The target is a DUF1273 family protein from Leptospira, or possibly one domain of it. The binding site spans helices, neighbouring strands and their loops, and the binder was a 92-residue miniprotein.

Target sequence: MKELIIGITSSRDGFTEKQKEAFLSLLSQYEVVEVHHGDCVGVDEGIHQTLLDGKKETPKIIRIHIHPPTDLKQRAFCQKKYETKDVLVHSYAKEEYLKRNQAIVMATNELWAFPSGPEKQRSGTWATIRFARKTGKPVKLFWPDGRVE

Starting binder: MDLSRLAELFEQLPNLSGEERKELLKKILDELRRVVAEFEGENPGLAEVADIFLSQFQSAADGDDDDLETRFYQESFARNMMNFFRRHDKAQ

Here is the predicted structure of the unmutated complex.
Amino acid sequence: MKELIIGITSSRDGFTEKQKEAFLSLLSQYEVVEVHHGDCVGVDEGIHQTLLDGKKETPKIIRIHIHPPTDLKQRAFCQKKYETKDVLVHSYAKEEYLKRNQAIVMATNELWAFPSGPEKQRSGTWATIRFARKTGKPVKLFWPDGRVE
Amino acid sequence: MDLSRLAELFEQLPNLSGEERKELLKKILDELRRVVAEFEGENPGLAEVADIFLSQFQSAADGDDDDLETRFYQESFARNMMNFFRRHDKAQ
């Protein structure tokens, strides 16, 4: 059965209900998922909570890998904040923002990105997307209105 | 380019710990530097990506080998670097 190993990159603008629905719909196609996120407030935290709330058609096995940033202002501290039952959670050492995002891409097979708007040069999310594409990895974009491309 | 030596070394990585793993990582880094240099010569447009991979792997290899996080990074990075090199190695 299929296994999915993905990295998450996102803005801090929050996880819309339409993005959540699209994420869950695509995730339901896999028996085993491994999700890497950056432990930031916003979409990272939303993804984490969504994976822990796996009541129904969630994958049979969920593994969460946390790549925390050194900058505490944006850190959600998901592993401390939320109890884990039936979901394996693993946290990595803190890393500087750029290096941490590159590590997420390097550790996974595809990137699922949650941009808040169109591509721009001074966006950490878009820098991560550009890096992933340059490595040849598949990238899925989850727009705030729920469109996936 | 010839990726067989690097692939052989990477395949050994999960099987070793302690000093044997440290010695293997040194061999991997030497071979990786050779592979990256050759890759960049053949693929100058991807030199920045290859440099990032080398730098990230060096950082992971310098970590505490007894630490599970460090071991996971080393092994995940190895797999993804091999996939990257193979994707751009067109029997040249």

Binder helix 3 lay against the target's helical residues Lys99, Gln102, Met106, Phe131, Lys134 and Thr135. Helix 4 ran from target His67, His90 and Tyr92 across Ala103, Met106 and Ala107 to Thr135. All structures and outcomes here are a model's predictions, plausible but never measured. Each round modified the best design so far, called the template, and substitutions always refer to the binder.

## Round 1: position 63

Gly63, a loop residue without steady target contact, was changed to Glu. Applied to this binder, the substitution was predicted to be detrimental to binding. The model could not place the variant reliably. Contacts don't explain this, though the loop may need glycine's backbone freedom.

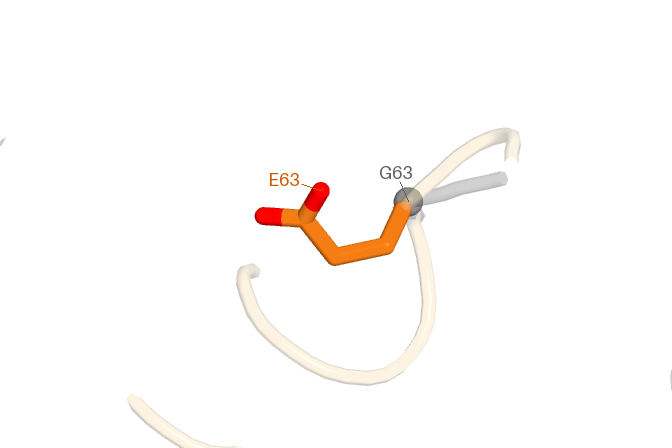
Gly63 to Glu on the template's pose, with the old residue gray, the new one orange and no target residue (blue in other close-ups) near enough to draw. The close-ups each come from a single predicted structure, whose polar contacts are dashed; the text counts only contacts that most of the models share.

## Round 2: positions 53, 56, 77 and 87

This round combined Phe53 to Met, Gln56 to Asn, Phe77 to Lys and Arg87 to Tyr. The phenylalanines had flanked target Met106, Gln56 had hydrogen-bonded to Gln102 and the Lys99 backbone, and Arg87 to the Thr135 backbone.

In prediction, the variant performed far worse than the template, with no dependable pose. Putting lysine against a nonpolar patch is one suspect, but no substitution was isolated.

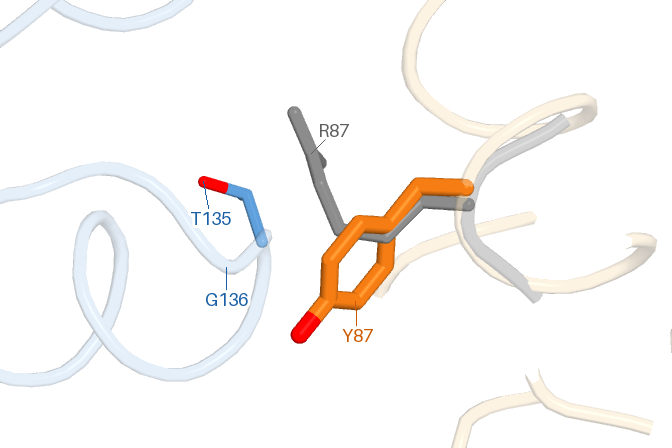
Arg87 to Tyr on the template's pose, beside target Thr135 and Gly136.

## Round 3: positions 46, 69, 73 and 77

The substitutions were Leu46 to Gln, Glu69 to Tyr, Tyr73 to Val and Phe77 to Val. Leu46 had grazed target Lys134, Glu69 had lain along His90 to Tyr92, Tyr73 had hydrogen-bonded to His67, and Phe77 had covered Ala103, Met106 and Ala107.

With these applied, binding was expected to go down sharply. No trustworthy complex emerged, perhaps because valines could not fill the space left by two central rings.

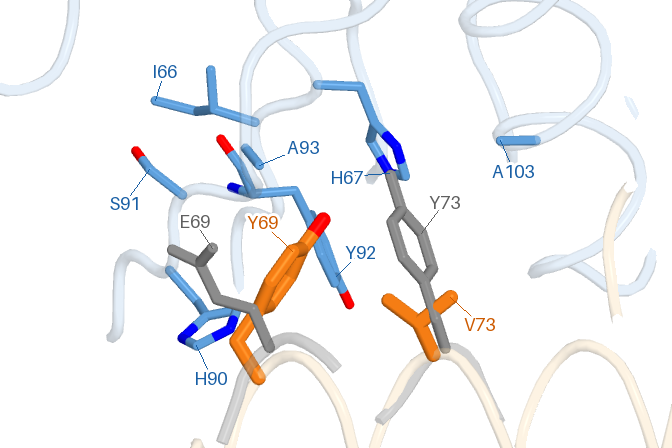
Glu69 to Tyr and Tyr73 to Val on the template's pose, near target His67, His90, Tyr92 and Ala103.

## Round 4: positions 49, 72, 77 and 84

Here Val49 to Tyr, Phe72 to Gln, Phe77 to His and Phe84 to Gly were examined. The old residues had rested on target Lys134, the His90/Tyr92 pair, the Met106 patch and Thr135, respectively.

Predicted binding was greatly diminished, and the placement was uncertain. The combination probably stripped too much hydrophobic surface from helix 4, and glycine also tends to destabilize helices.

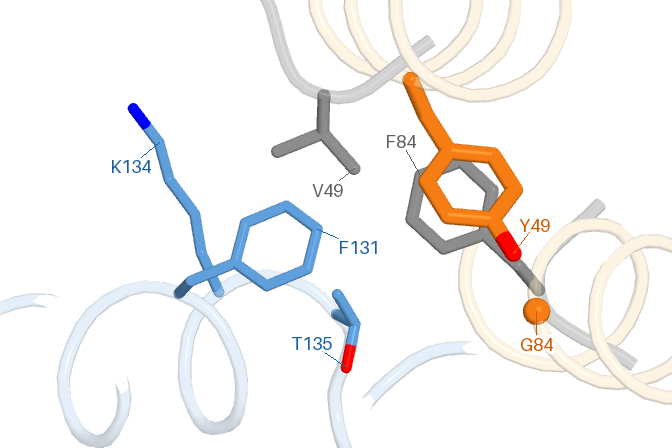
Val49 to Tyr and Phe84 to Gly on the template's pose, near target Phe131, Lys134 and Thr135.

## Round 5: position 70

Thr70, in helix 4 and without lasting target contact, was changed to Ala. The computed outcome was positive for binding, and this variant became the template. Ala70 made no steady contact either, so the benefit may have been indirect: alanine suits a helix better than beta-branched threonine does.

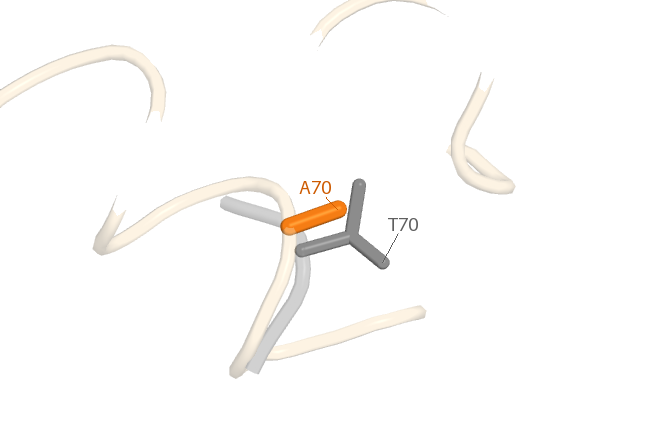
Thr70 to Ala, with no target residue close enough to draw.

## Round 6: positions 50, 56, 72 and 87

Ala50 to Gly came with Gln56 to Ile, Phe72 to Arg and Arg87 to Lys. Ala50 had no steady target contact, Phe72 now lay against His36, His65 and Tyr92, and Gln56 and Arg87 held their original hydrogen bonds.

The set was predicted to be detrimental to binding. The binder shifted, Arg72 lost hold of the target, and Ile56 and Lys87 only brushed it. A new salt bridge from binder Glu48 to target Lys134 apparently could not compensate.

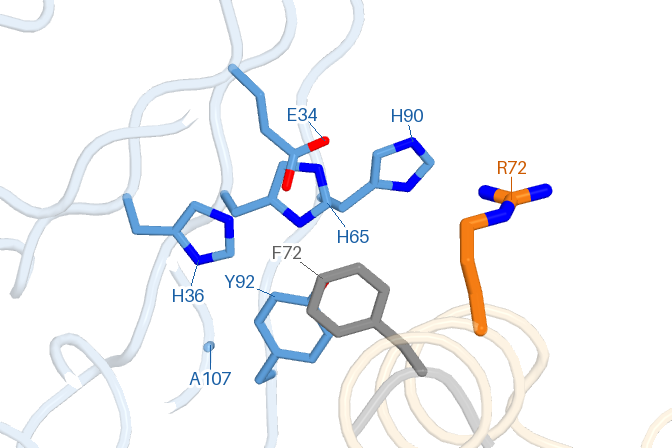
Phe72 to Arg, near target His36, His65, His90 and Tyr92.

## Round 7: position 56

Gln56 to Ile was tried alone, replacing a residue that packed against target Lys99 and Met106 and hydrogen-bonded to Lys99 and Gln102. The variant performed far worse than the template in the model, and had no reliable pose. This template seemed to depend on those hydrogen bonds, which isoleucine's side chain cannot form.

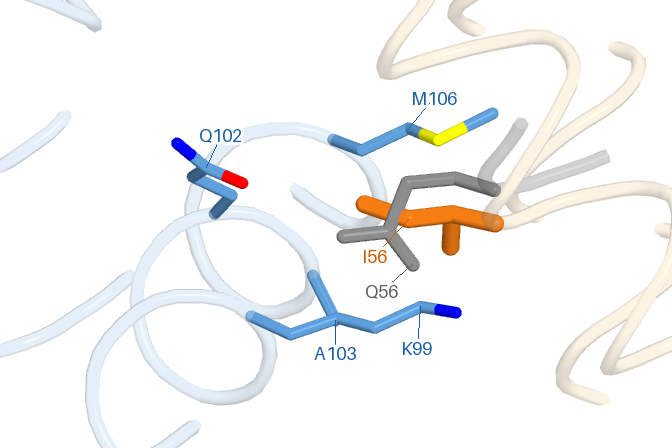
Gln56 to Ile, among target Lys99, Gln102, Ala103 and Met106.

## Round 8: position 73

Tyr73, which had hydrogen-bonded to target His67 and touched Tyr92 and Ala103, was changed to Ala. Binding was expected to fall steeply, and the model found no convincing placement. Tyrosine likely matters because it offers both a broad ring for packing and a hydroxyl for the nearby histidines.

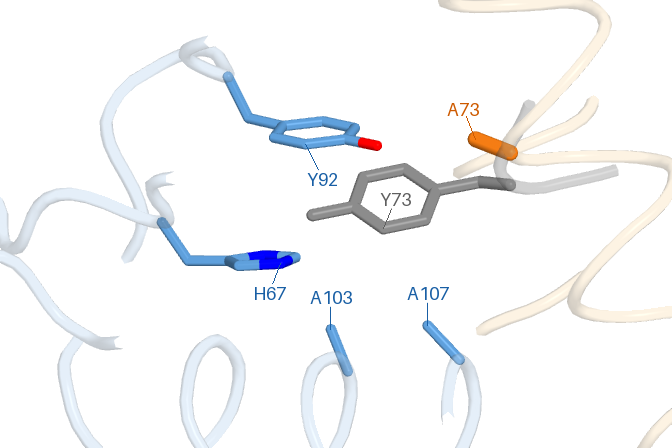
Tyr73 to Ala on the template's pose, near target His67, Tyr92, Ala103 and Ala107.

## Round 9: position 76

Here Ser76 to Arg was examined, where the serine had touched only target Ala107. Modelled binding was greatly enhanced, making this the new template.

Arg76 kept that contact, hydrogen-bonded to the Ala107 backbone and formed a salt bridge with target Glu34, while Tyr73 slipped off Ala103. Arginine's length and positive charge probably let it exploit an acidic group beyond serine's reach.

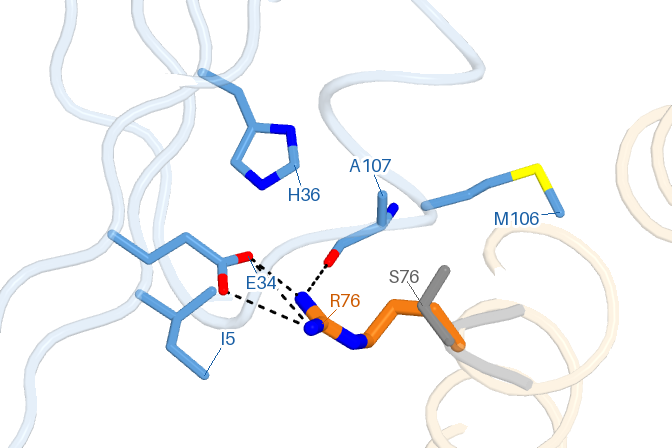
Ser76 to Arg, near target Ile5, Glu34 and Ala107.

## Round 10: positions 52, 53, 76 and 80

This variant carried Ile52 to His, Phe53 to Met, Arg76 to Tyr and Asn80 to Phe. Ile52 and Phe53 had shared target Phe131, Arg76 had paired with Glu34, and Asn80 had hydrogen-bonded to the Met106 backbone.

The computed outcome was strongly negative for binding, with no credible pose. Losing the polar links at 76 and 80 is a plausible cause, inseparable here from the helix 3 changes.

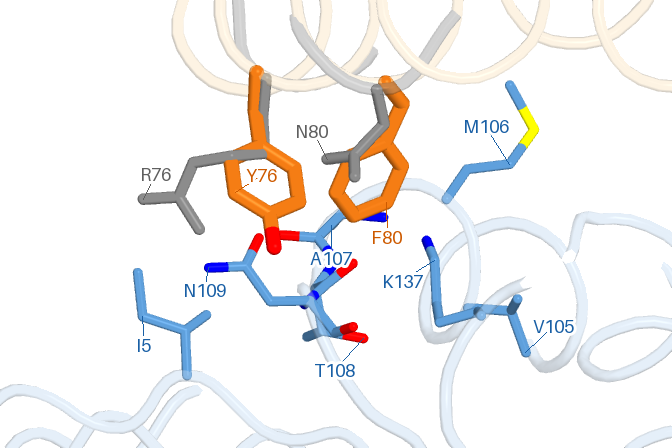
Arg76 to Tyr and Asn80 to Phe on the template's pose, near target Met106, Ala107 and Lys137.

## Round 11: positions 56, 69, 87 and 88

Gln56 to Ile was combined with Glu69 to Met, Arg87 to Leu and His88 to Gln. Gln56 had retained its hydrogen bonds, Glu69 had touched target Tyr92 and bonded to the Ala93 backbone, Arg87 had bonded to the Thr135 backbone, and His88 had skimmed Lys134 and Thr135.

The set was predicted to be beneficial for binding and was carried forward. Ile56 nestled among Lys99, Gln102, Ala103 and Met106, Met69 rested on His90, and Leu87 and Gln88 made no steady contact. Binder Tyr73 gained a hydrogen bond to His65 and packing against His36 and Ala107, although Phe72 and Phe77 gave up some contacts.

No single substitution can take the credit. Given round 7, isoleucine seems to work only in context, perhaps once Arg76 anchors the binder.

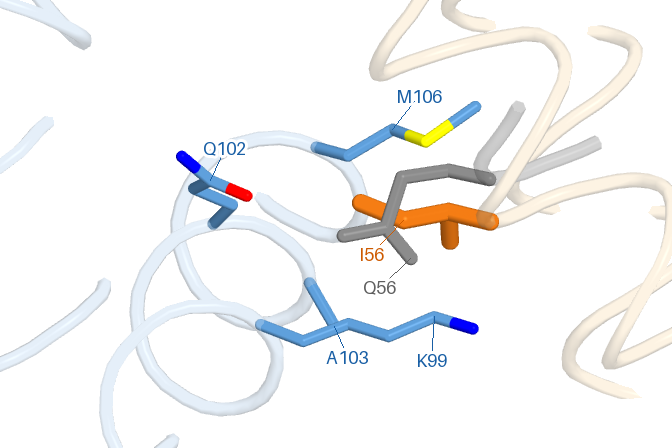
Gln56 to Ile, with target Lys99, Gln102, Ala103 and Met106.

## Round 12: positions 52, 53, 55 and 78

The substitutions were Ile52 to Val, Phe53 to Leu, Ser55 to Glu and Ala78 to Leu. Ile52 had contacted target Gln102 and Phe131, and Phe53 had spanned Met106, Phe131 and Thr135. Ser55 had grazed Lys99, and Ala78 had no steady partner.

The variant was predicted to perform far worse than the template. Val52 kept only Phe131, Leu53 kept only Met106, and neither Glu55 nor Leu78 engaged the target. The smaller side chains at 52 and 53 probably underfilled the interface.

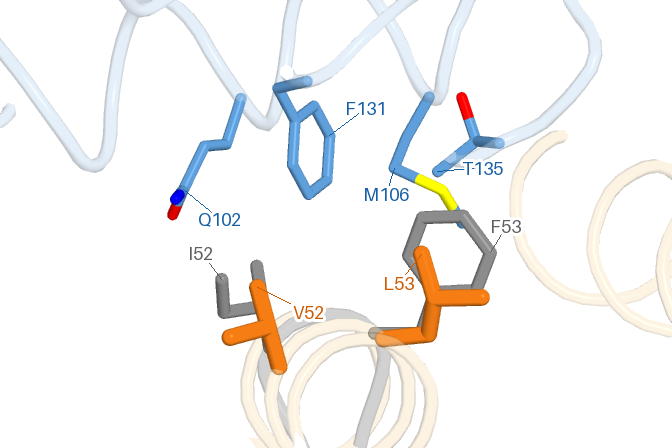
Phe53 to Leu and Ile52 to Val, near target Gln102, Met106, Phe131 and Thr135.

## Round 13: position 63

Gly63 to Glu was tried on the current template, where the glycine still lacked steady contact. Binding was expected to drop substantially.

Glu63 touched target Tyr92 and hydrogen-bonded to the Ala93 backbone, and binder Ser59 and Asp67 gained hydrogen bonds too. However, Val49, Ile52 and Phe53 lost packing on target Lys134, Phe131 and Thr135, respectively. An altered loop may have traded helix 3 packing for less valuable polar contacts.

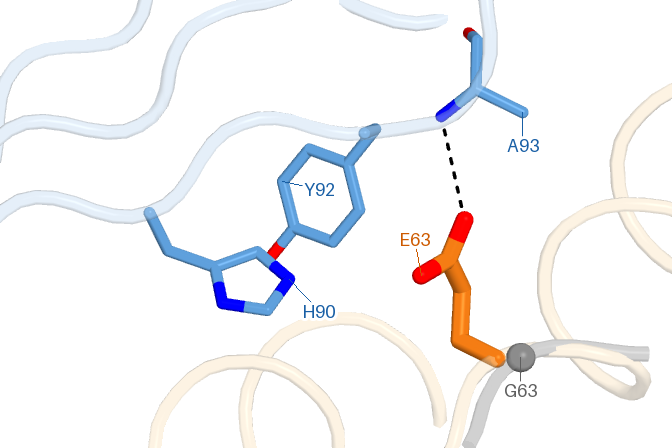
Gly63 to Glu, with the old binder laid onto the new pose, near target His90, Tyr92 and Ala93.

## Round 14: position 77

Here Phe77 to Ala was examined, replacing a ring that covered target Met106 and Ala107. Computed binding was greatly diminished. Ala77 hardly reached Met106, Tyr73 lost its bond to His65, and binder Arg76 sat near the like-charged target Arg63. The ring likely both buries the central patch and keeps its neighbours positioned.

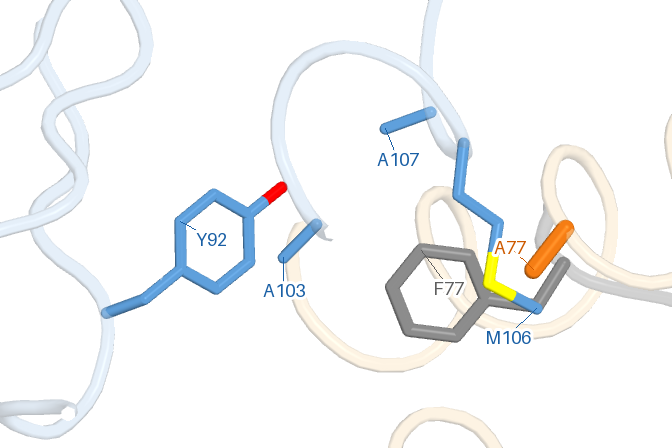
Phe77 to Ala, near target Tyr92, Ala103, Met106 and Ala107.

## Round 15: positions 53, 60, 77 and 84

This round joined Phe53 to Leu, Ala60 to Leu, Phe77 to Trp and Phe84 to Tyr. The phenylalanines had lined the target surface from Ala107 and Met106 to Phe131 and Thr135, while Ala60 had brushed Tyr92.

The computed outcome was heavily negative for binding, and the pose was unreliable. Leu53 may have been too small, or Leu60 and Trp77 too bulky, suggesting that shape matters alongside hydrophobicity.

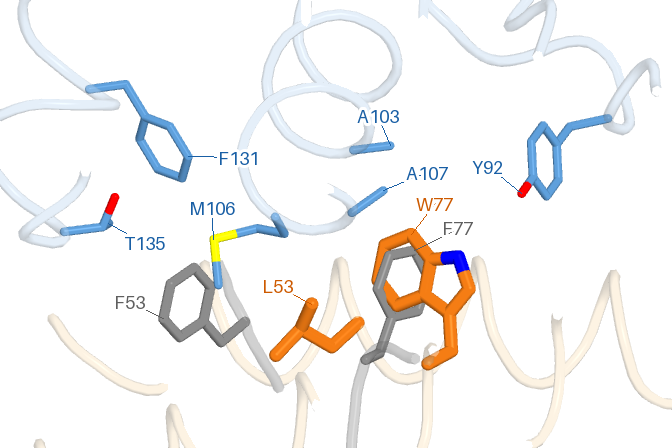
Phe77 to Trp and Phe53 to Leu on the template's pose, near target Met106, Ala107, Phe131 and Thr135.

## Round 16: position 56

Ile56, seated among target Lys99, Gln102, Ala103 and Met106, was changed to Arg. This was predicted to be highly detrimental to binding.

Arg56 formed a salt bridge with target Glu95 and bonded to the Lys99 backbone, but no longer packed on Gln102 or Ala103. Binder Val49 and Phe53 left Phe131, and Ser59 lost its bond to Lys99. The long side chain apparently unseated helix 3, outweighing its new charge pair.

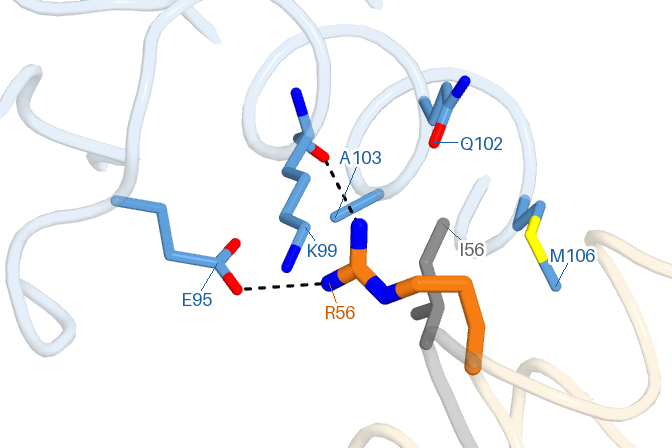
Ile56 to Arg, near target Glu95, Lys99, Gln102, Ala103 and Met106.

## What the predictions favor

The best design came from round 11, with a confidently modelled interface and far better predicted binding than the start. It carried Gln56 to Ile, Glu69 to Met, Thr70 to Ala, Ser76 to Arg, Arg87 to Leu and His88 to Gln.

Final binder: MDLSRLAELFEQLPNLSGEERKELLKKILDELRRVVAEFEGENPGLAEVADIFLSIFQSAADGDDDDLMARFYQERFARNMMNFFRLQDKAQ

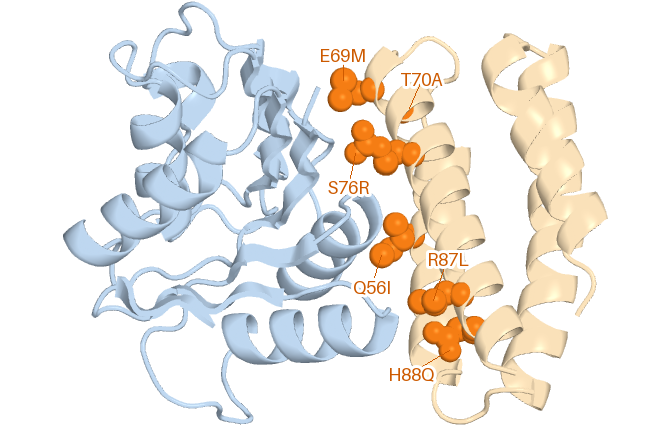
The final complex, with the target pale blue, the binder pale orange and the changed side chains as orange spheres.

The predictions favor a hydrophobic core over target Met106, Ala107, Phe131 and Thr135, with Phe at binder positions 53 and 77, supported by Val49, Ile52, Met81 and Phe84. Position 73 suits Tyr, packed and hydrogen-bonded among the target's histidines, beside Met69 and Phe72. Position 76 suits Arg reaching target Glu34, while Ser59 and Asn80 add hydrogen bonds to Lys99 and the Met106 backbone. Support is firmest for 73, 76 and 77, where single substitutions were tested.

Away from the interface, the model prefers Ala at 70 and Gly over Glu at 63. At 56, Ile was favorable only with Arg76 and its round 11 companions present. The predictions argue against shrinking the central aromatic residues, placing Arg at 56, or gaining polar contacts at the expense of helix 3 packing on target Phe131.